The target is a phenylacetic acid degradation protein from a Candidatus Rokubacteria bacterium: MKDDSAAIRRAAIERWLATAAFNAYFRFRVGALGEGTCTLEVPFHEEFLRPGDVVSGPVFMAAADAATWLAIASLRGTEEAWVTVDLKTAFLRPALREPFTCTGRLLKVGRQLIYAVAECVREDGTLLSHHTVTYARAAPGQ

The starting design is an 83-residue minibinder: SNDDENMQVFLKKLELYPPPENERRVDLSFLFVLEDGSEITIDKTAEAKSDSEEEATQEAKIKAVDAADEAEDEAKEIVRAAQ

This is the structural model for those sequences.
Amino acid sequence: MKDDSAAIRRAAIERWLATAAFNAYFRFRVGALGEGTCTLEVPFHEEFLRPGDVVSGPVFMAAADAATWLAIASLRGTEEAWVTVDLKTAFLRPALREPFTCTGRLLKVGRQLIYAVAECVREDGTLLSHHTVTYARAAPGQ
Amino acid sequence: SNDDENMQVFLKKLELYPPPENERRVDLSFLFVLEDGSEITIDKTAEAKSDSEEEATQEAKIKAVDAADEAEDEAKEIVRAAQ
């Protein structure tokens, strides 16, 4: 059945994220998952803070990179090797001691390159950051 | 049979040049390494002009995705023609 494939894909994505070593630090969780879209829930943890008591910029960048990569996985599964070529971030508003979400969306999918965007928003819908991300297909072993 | 063709692809360069604010160009250089170790280099350029820097960048990046697929197709044609 067609619905089994979507559920299998979501379960694979959740398992991938749960077992990714980098996520022991960030503890991102999969929220909404679509075809070429992924929303990550970014919890607040005290170790995210930088001087000035705001969530440090790298947390937003990591969330954007993960959300867009999982947006790829929503279409292509988790077995294809896609590597980030560039990530541009605009930090628009700080996150205080608060969680937020990051939604990655693929804008163009090719066999060798993928172009995506991501946005981090606070619970009230305020835009915190905007990202563009380019991925390249990696050769086996990279 | 295996459609992977025993051809590895390495992206060697992706550069976004910031010309006038409403134009953007992406230069790509792909190295294709064949099973016997021989190499094919294919270069592509994708350009866009739009009302804003953001739109021009987005359009150039979207075109670059297609150009990368064209480079792969060209490499496969070169291999096929050399058989």
């Amino acid at each position: 059945m067609k619905d089994d494939s979507a559920a299998i894909r979501r379960a694979a994505i959740e398992r991938w994220l749960a077992t990714a070593a980098f996520n022991a630090y960030f503890r991102f969780r999969v929220g909404a998952l679509g075809e070429g879209t992924c929303t990550l829930e970014v919890p607040f943890h005290e170790e995210f803070l930088r001087p000035g008591d705001v969530v440090s910029g790298p947390v937003f960048m990591a969330a954007a990179d993960a959300a867009t990569w999982l947006a790829i996985a929503s279409l292509r599964g988790t077995e294809e090797a896609w590597v980030t070529v560039d990530l541009k971030t605009a930090f628009l508003r700080p996150a205080l001691r608060e969680p937020f979400t990051c939604t990655g969306r693929l804008l163009k999918v090719g066999r060798q390159l993928i172009y995506a965007v991501a946005e981090c928003v606070r619970e009230d819908g305020t835009l915190l950051s905007h990202h563009t991300v380019t991925y390249a297909r990696a050769a086996p072993g990279q | 049979s295996n459609d992977d063709e025993n051809m590895q692809v390495f992206l060697k360069k992706l550069e976004l040049y910031p010309p006038p604010e409403n134009e953007r160009r992406v230069d790509l250089s792909f190295l294709f390494v064949l099973e016997d170790g021989s190499e094919i280099t294919i270069d592509k350029t994708a350009e866009a002009k739009s009302d804003s820097e953001e739109e021009a960048t987005q359009e150039a990046k979207i075109k670059a995705v297609d150009a990368a697929d064209e480079a792969e197709d060209e490499a496969k044609e070169i291999v096929r023609a050399a058989q």

The site is a stretch of target strands bearing V85, D86, L107, K108, L113 and Y115, together with the G110–Q112 loop. The binder lays a helix across it, from Q58 to D73, and its strands reach target V85, Q112 and L113 from alongside. All structures and binding effects here are computed, so treat them as informed guesses rather than measurements.

Every edit is to the binder, and each variant is compared with the baseline, the best design so far.

How would you characterise the impact of F30→Y, D66→E, D69→F and D73→Y on the bound state?

Result: It is predicted to be greatly destabilised. No reliable pose emerges. In the baseline, binder D66 pairs with target K108, D73 pairs with R111, and D69 hydrogen-bonds to the loop backbone. Replacing D69 and D73 with aromatics plausibly removes the charges that suit this basic patch, though no edit is isolated.

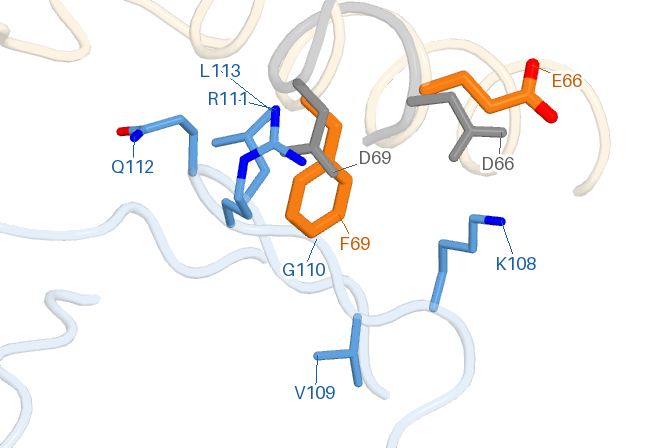
D69→F and D66→E overlaid on the baseline pose near target K108 and R111, with old side chains gray, new ones orange and target residues blue. Here and below, any dashes link polar atoms that lie close in one sampled model; the text goes by what most predictions agree on, which may be fewer bonds.

Does the variant with F10→Y and K61→M still hold onto the target as well as before?

Result: Yes, about as well, by prediction. Position 10, on the first strand, loses contact with target A139. Methionine gives up K61's salt bridge to target D86 and hydrogen bond to T134, but rests against Y115 and T134, so nonpolar contact may compensate.

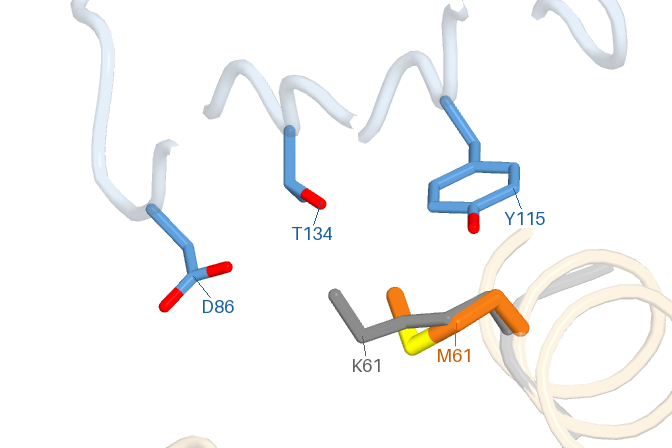
K61→M beside target D86, Y115 and T134.

How do F10→H, F30→R, A68→L and D69→N change affinity for the target?

Result: They probably lower it sharply. The binder finds no dependable placement. Leucine adds bulk where A68 meets target L113, asparagine removes D69's charge, and arginine adds positive charge near the basic loop. Any of these could contribute.

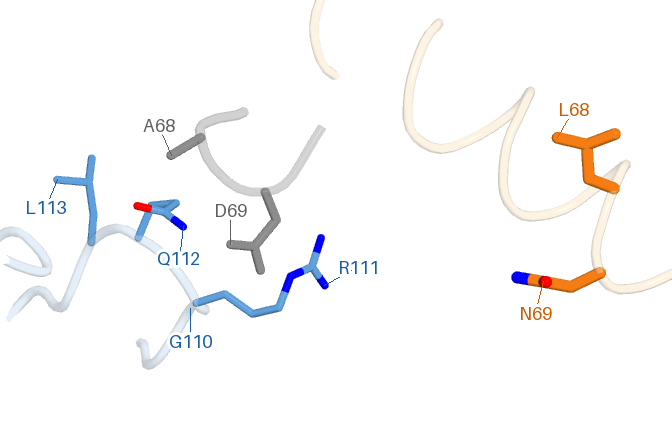
D69→N and A68→L overlaid on the baseline pose, by target G110–L113.

Which label fits F30→Y, Q58→V, V65→S and E72→N: beneficial, detrimental or neutral?

Result: Detrimental, as modelled. Binder S65 hydrogen-bonds to the backbone of target G110 and L113 but loses valine's contact with I114. V58 no longer reaches target L107, N72 loses the salt bridge to R111 and hydrogen bond to Q112, and a D69 backbone hydrogen bond goes too. The new polar bonds apparently cannot cover these losses.

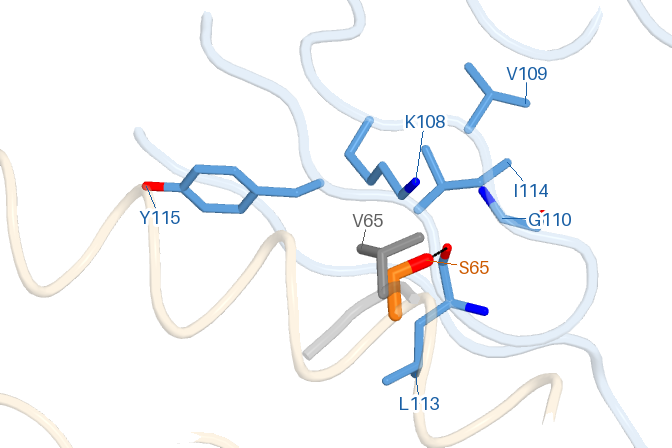
V65→S among target K108, G110, L113 and I114.

What is the impact of Q58→R on the bound state?

Result: It is predicted to be essentially unaltered. Glutamine in the helix touches target L107 and Y115, whereas arginine keeps only L107 and forms no salt bridge. The starting design remains the baseline.

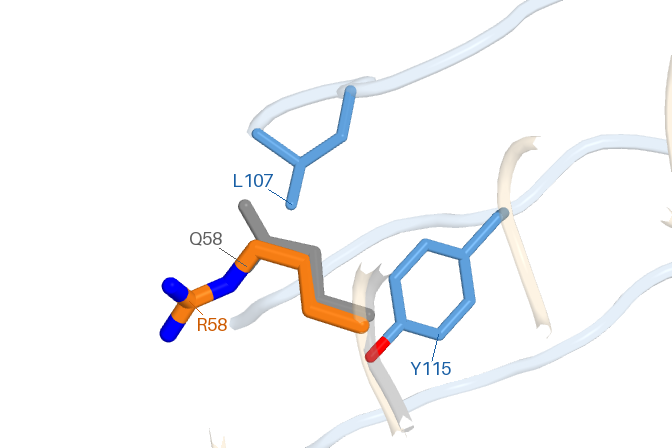
Q58→R beside target L107 and Y115.

With Q8→E, P18→A, S29→V and Q58→R, does the binder hold on as well as before?

Result: Yes, and far better, by prediction. R58 again touches target L107, and binder F30 now settles against Q112. Position 8 only grazes the target, while 18 and 29 make no lasting contact. Since Q58→R alone changed little, the other edits probably matter, perhaps by steadying the strands, where valine fits well and proline poorly. This variant becomes the baseline.

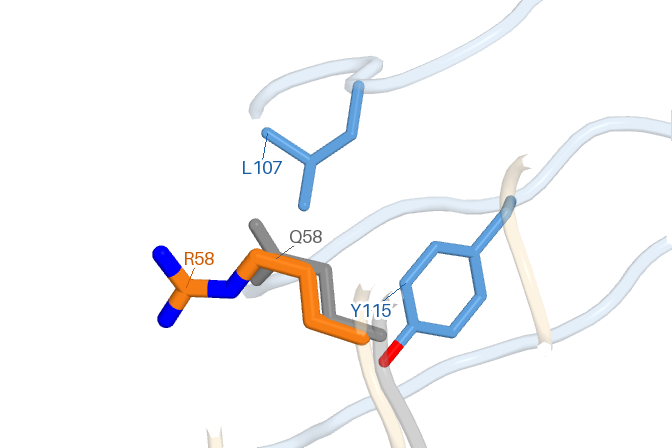
Q58→R with target L107 and Y115.

How does F10→Y change affinity?

Result: It probably leaves it unchanged. In this baseline, either ring lies against Q142 at the target's C-terminus, and the added hydroxyl finds no partner.

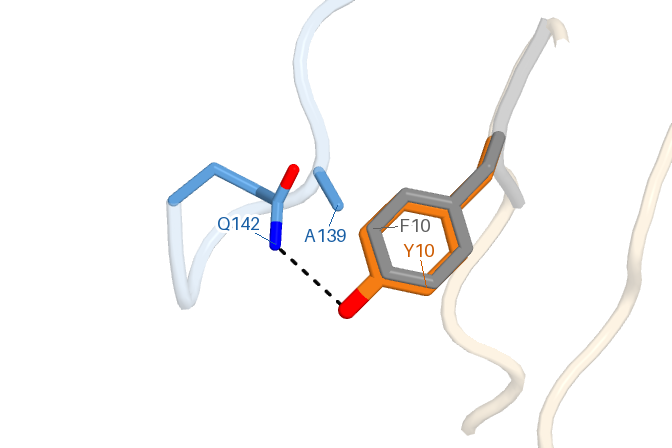
F10→Y near target A139 and Q142.

Is D4→P beneficial, detrimental or neutral?

Result: Beneficial, as modelled. Neither residue in this N-terminal loop holds contact with the target, though binder L14 gains contact with target L113. Proline might stiffen the loop, but the contacts give no direct explanation. The edit joins the baseline.

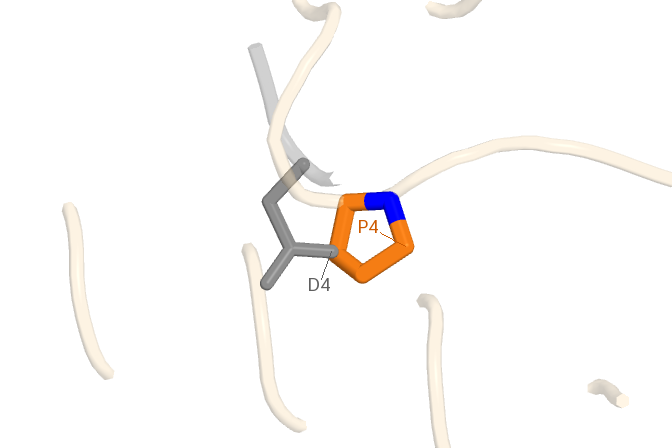
D4→P, with no target residue close enough to show.

What does Q83→N do to the bound state?

Result: It is expected to stay much the same. This is the binder's last residue, and neither amide engages the target.

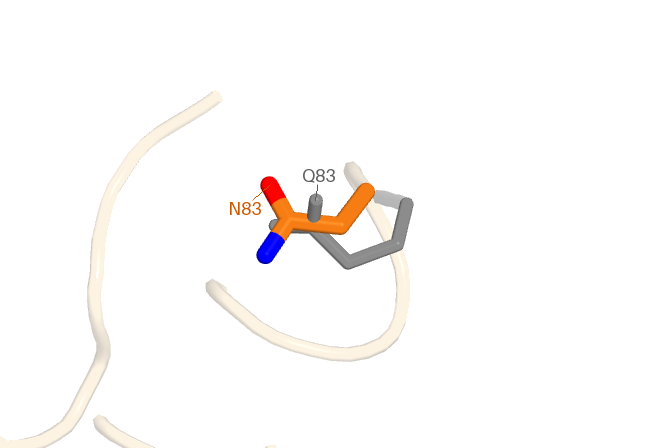
Q83→N, with no target residue nearby.

Does the A68→L variant keep its hold on the target?

Result: No, it is predicted to hold on far less well. Alanine sits against target L113. Leucine reaches Q112 as well, but binder V9 loses Q112, and L11 and L14 lose V85. The larger side chain seems to wedge the binder's first strand away from the target.

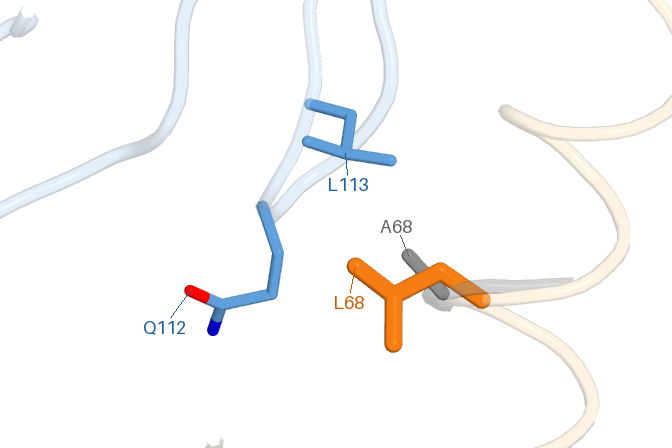
A68→L against target Q112 and L113.

What happens to affinity with R58→L, K61→L, I62→Q and V65→E?

Result: It probably falls steeply. No trustworthy pose is found. In the baseline, binder I62 leans on target K108, and V65 nestles among K108, L113 and I114. Glutamate at 65 would put a charge into a largely nonpolar pocket, a likely cost, although the whole stretch of helix changes at once.

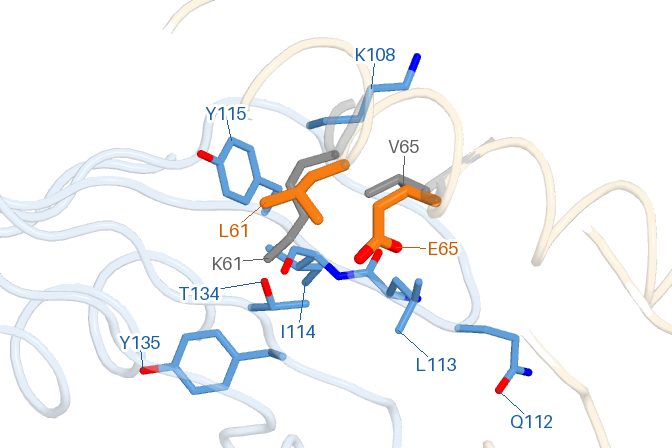
V65→E and K61→L overlaid on the baseline pose, near target K108, L113, I114 and Y115.

Which label would you choose for D69→K with E72→H?

Result: Strongly detrimental, as modelled. The complex has no convincing arrangement. In the baseline, both acids form salt bridges with target R111 and hydrogen-bond to Q112, D69 through the target's backbone. The edits remove both negative charges, and lysine probably repels R111.

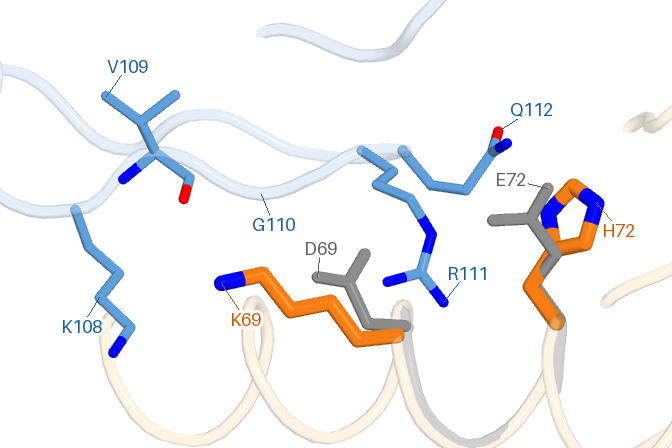
D69→K and E72→H overlaid on the baseline pose, by target R111 and Q112.

How would you characterise the impact of E54→Q and E72→D on the bound state?

Result: It is predicted to be destabilised. Binder position 54 loses only a glancing contact with target H130. D72 keeps the R111 salt bridge but no longer reaches Q112, and binder V65 loses I114. This suggests that length matters at 72 as well as charge, though E54→Q may contribute.

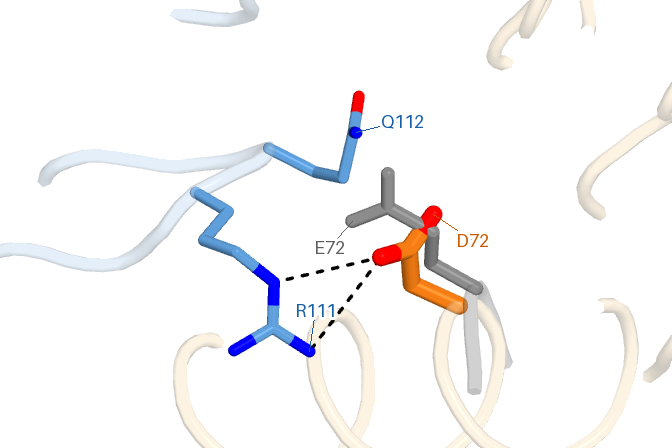
E72→D beside target R111 and Q112.

Does the variant with D3→N and P19→L hold on as well as before?

Result: Yes, and even better, by prediction. Neither the loop position 3 nor the strand position 19 has lasting target contact, before or after, so the interface does not explain the gain. Replacing proline may help the strand form. Both edits enter the baseline.

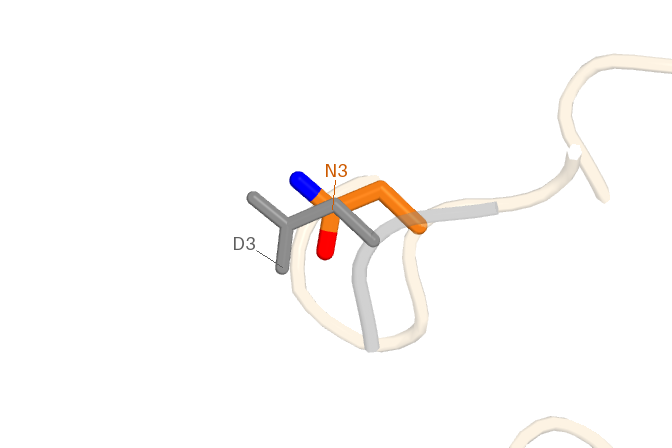
D3→N, with no target residue in range.

How do E8→Q, F30→L, K61→L and V65→P change affinity?

Result: They probably lower it. Binder Q8 gains target A139, but L30 loses Q112, and L61 keeps Y115 while losing D86 and T134. P65 retains valine's neighbours, yet proline may distort the helix. Consistent with that, binder I62 gains L107 and Y115, while R58 loses L107 and D69 loses its bond to the Q112 backbone.

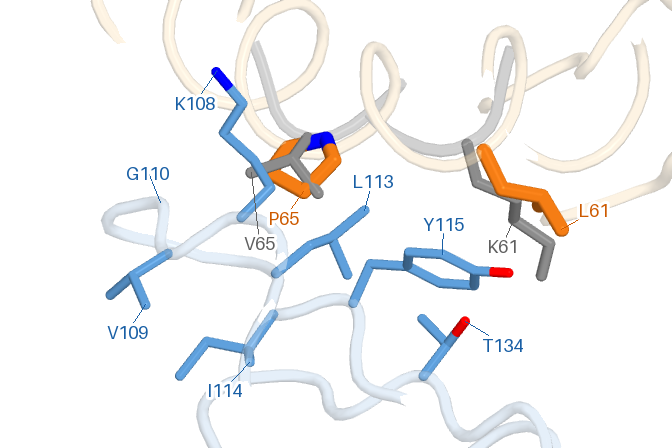
V65→P and K61→L near target K108, L113, I114 and Y115.

On this baseline, is F10→Y with K61→M beneficial, detrimental or neutral?

Result: Neutral, as modelled. Binder Y10 picks up target A139, M61 keeps only Y115, and L14 loses L113. Once more, the D86 salt bridge appears dispensable.

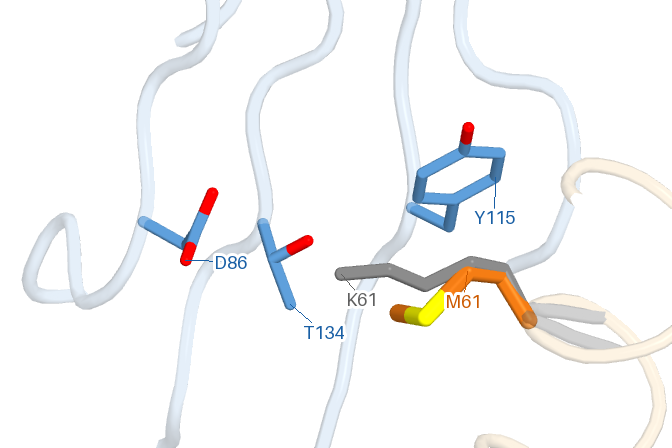
K61→M with target D86, Y115 and T134.

What is the impact of E72→P on the bound state?

Result: It is predicted to be destabilised. Proline still touches target Q112 but loses the hydrogen bond to it and the salt bridge to R111. Binder D69 also loses its R111 salt bridge, and L14 leaves L113. Both the missing charge and a strained helix may be responsible.

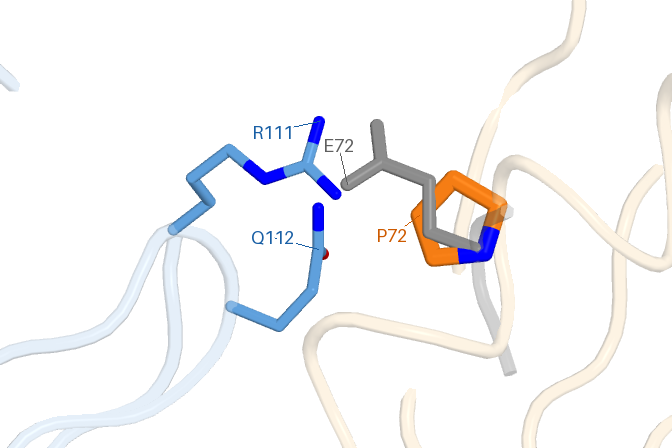
E72→P beside target R111 and Q112.

The best design overall carries D3→N, D4→P, Q8→E, P18→A, P19→L, S29→V and Q58→R. It has a confidently modelled interface and is predicted to bind far better than the start: SNNPENMEVFLKKLELYALPENERRVDLVFLFVLEDGSEITIDKTAEAKSDSEEEATREAKIKAVDAADEAEDEAKEIVRAAQ

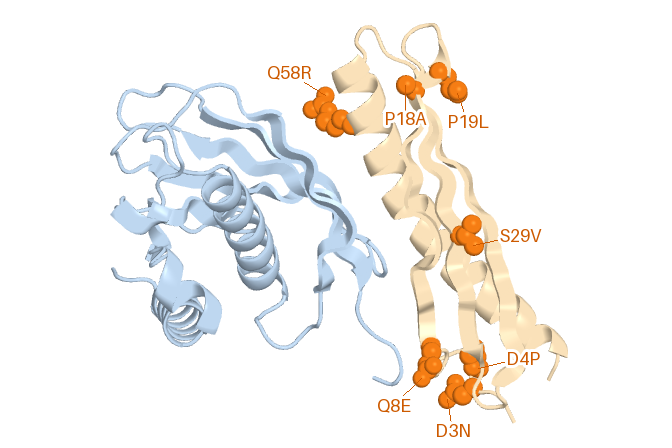
The final complex, with the target pale blue, the binder pale orange and the changed side chains as orange spheres.

So what does this target want from a binder? The predictions favor an acidic helix face, with D66 meeting target K108 and D69, E72 and D73 gathered around R111. Aspartate at 69 also bonds to the loop backbone, and glutamate at 72 is long enough to reach Q112.

Beside those acids, they favor a compact nonpolar residue at 65 and a small one at 68, with binder V9, L11, L14, L28 and F30 covering target V85, Q112 and L113. Positions 10, 58 and 61 tolerate some change, accepting tyrosine, arginine and methionine respectively.

Avoid bulk at 68 and proline at 72. Be wary of removing the acids or putting polar residues or proline at 65, though that evidence comes mostly from combined edits. With the interface preserved, the predicted gains come mainly from strand and loop positions that have little or no contact with the target.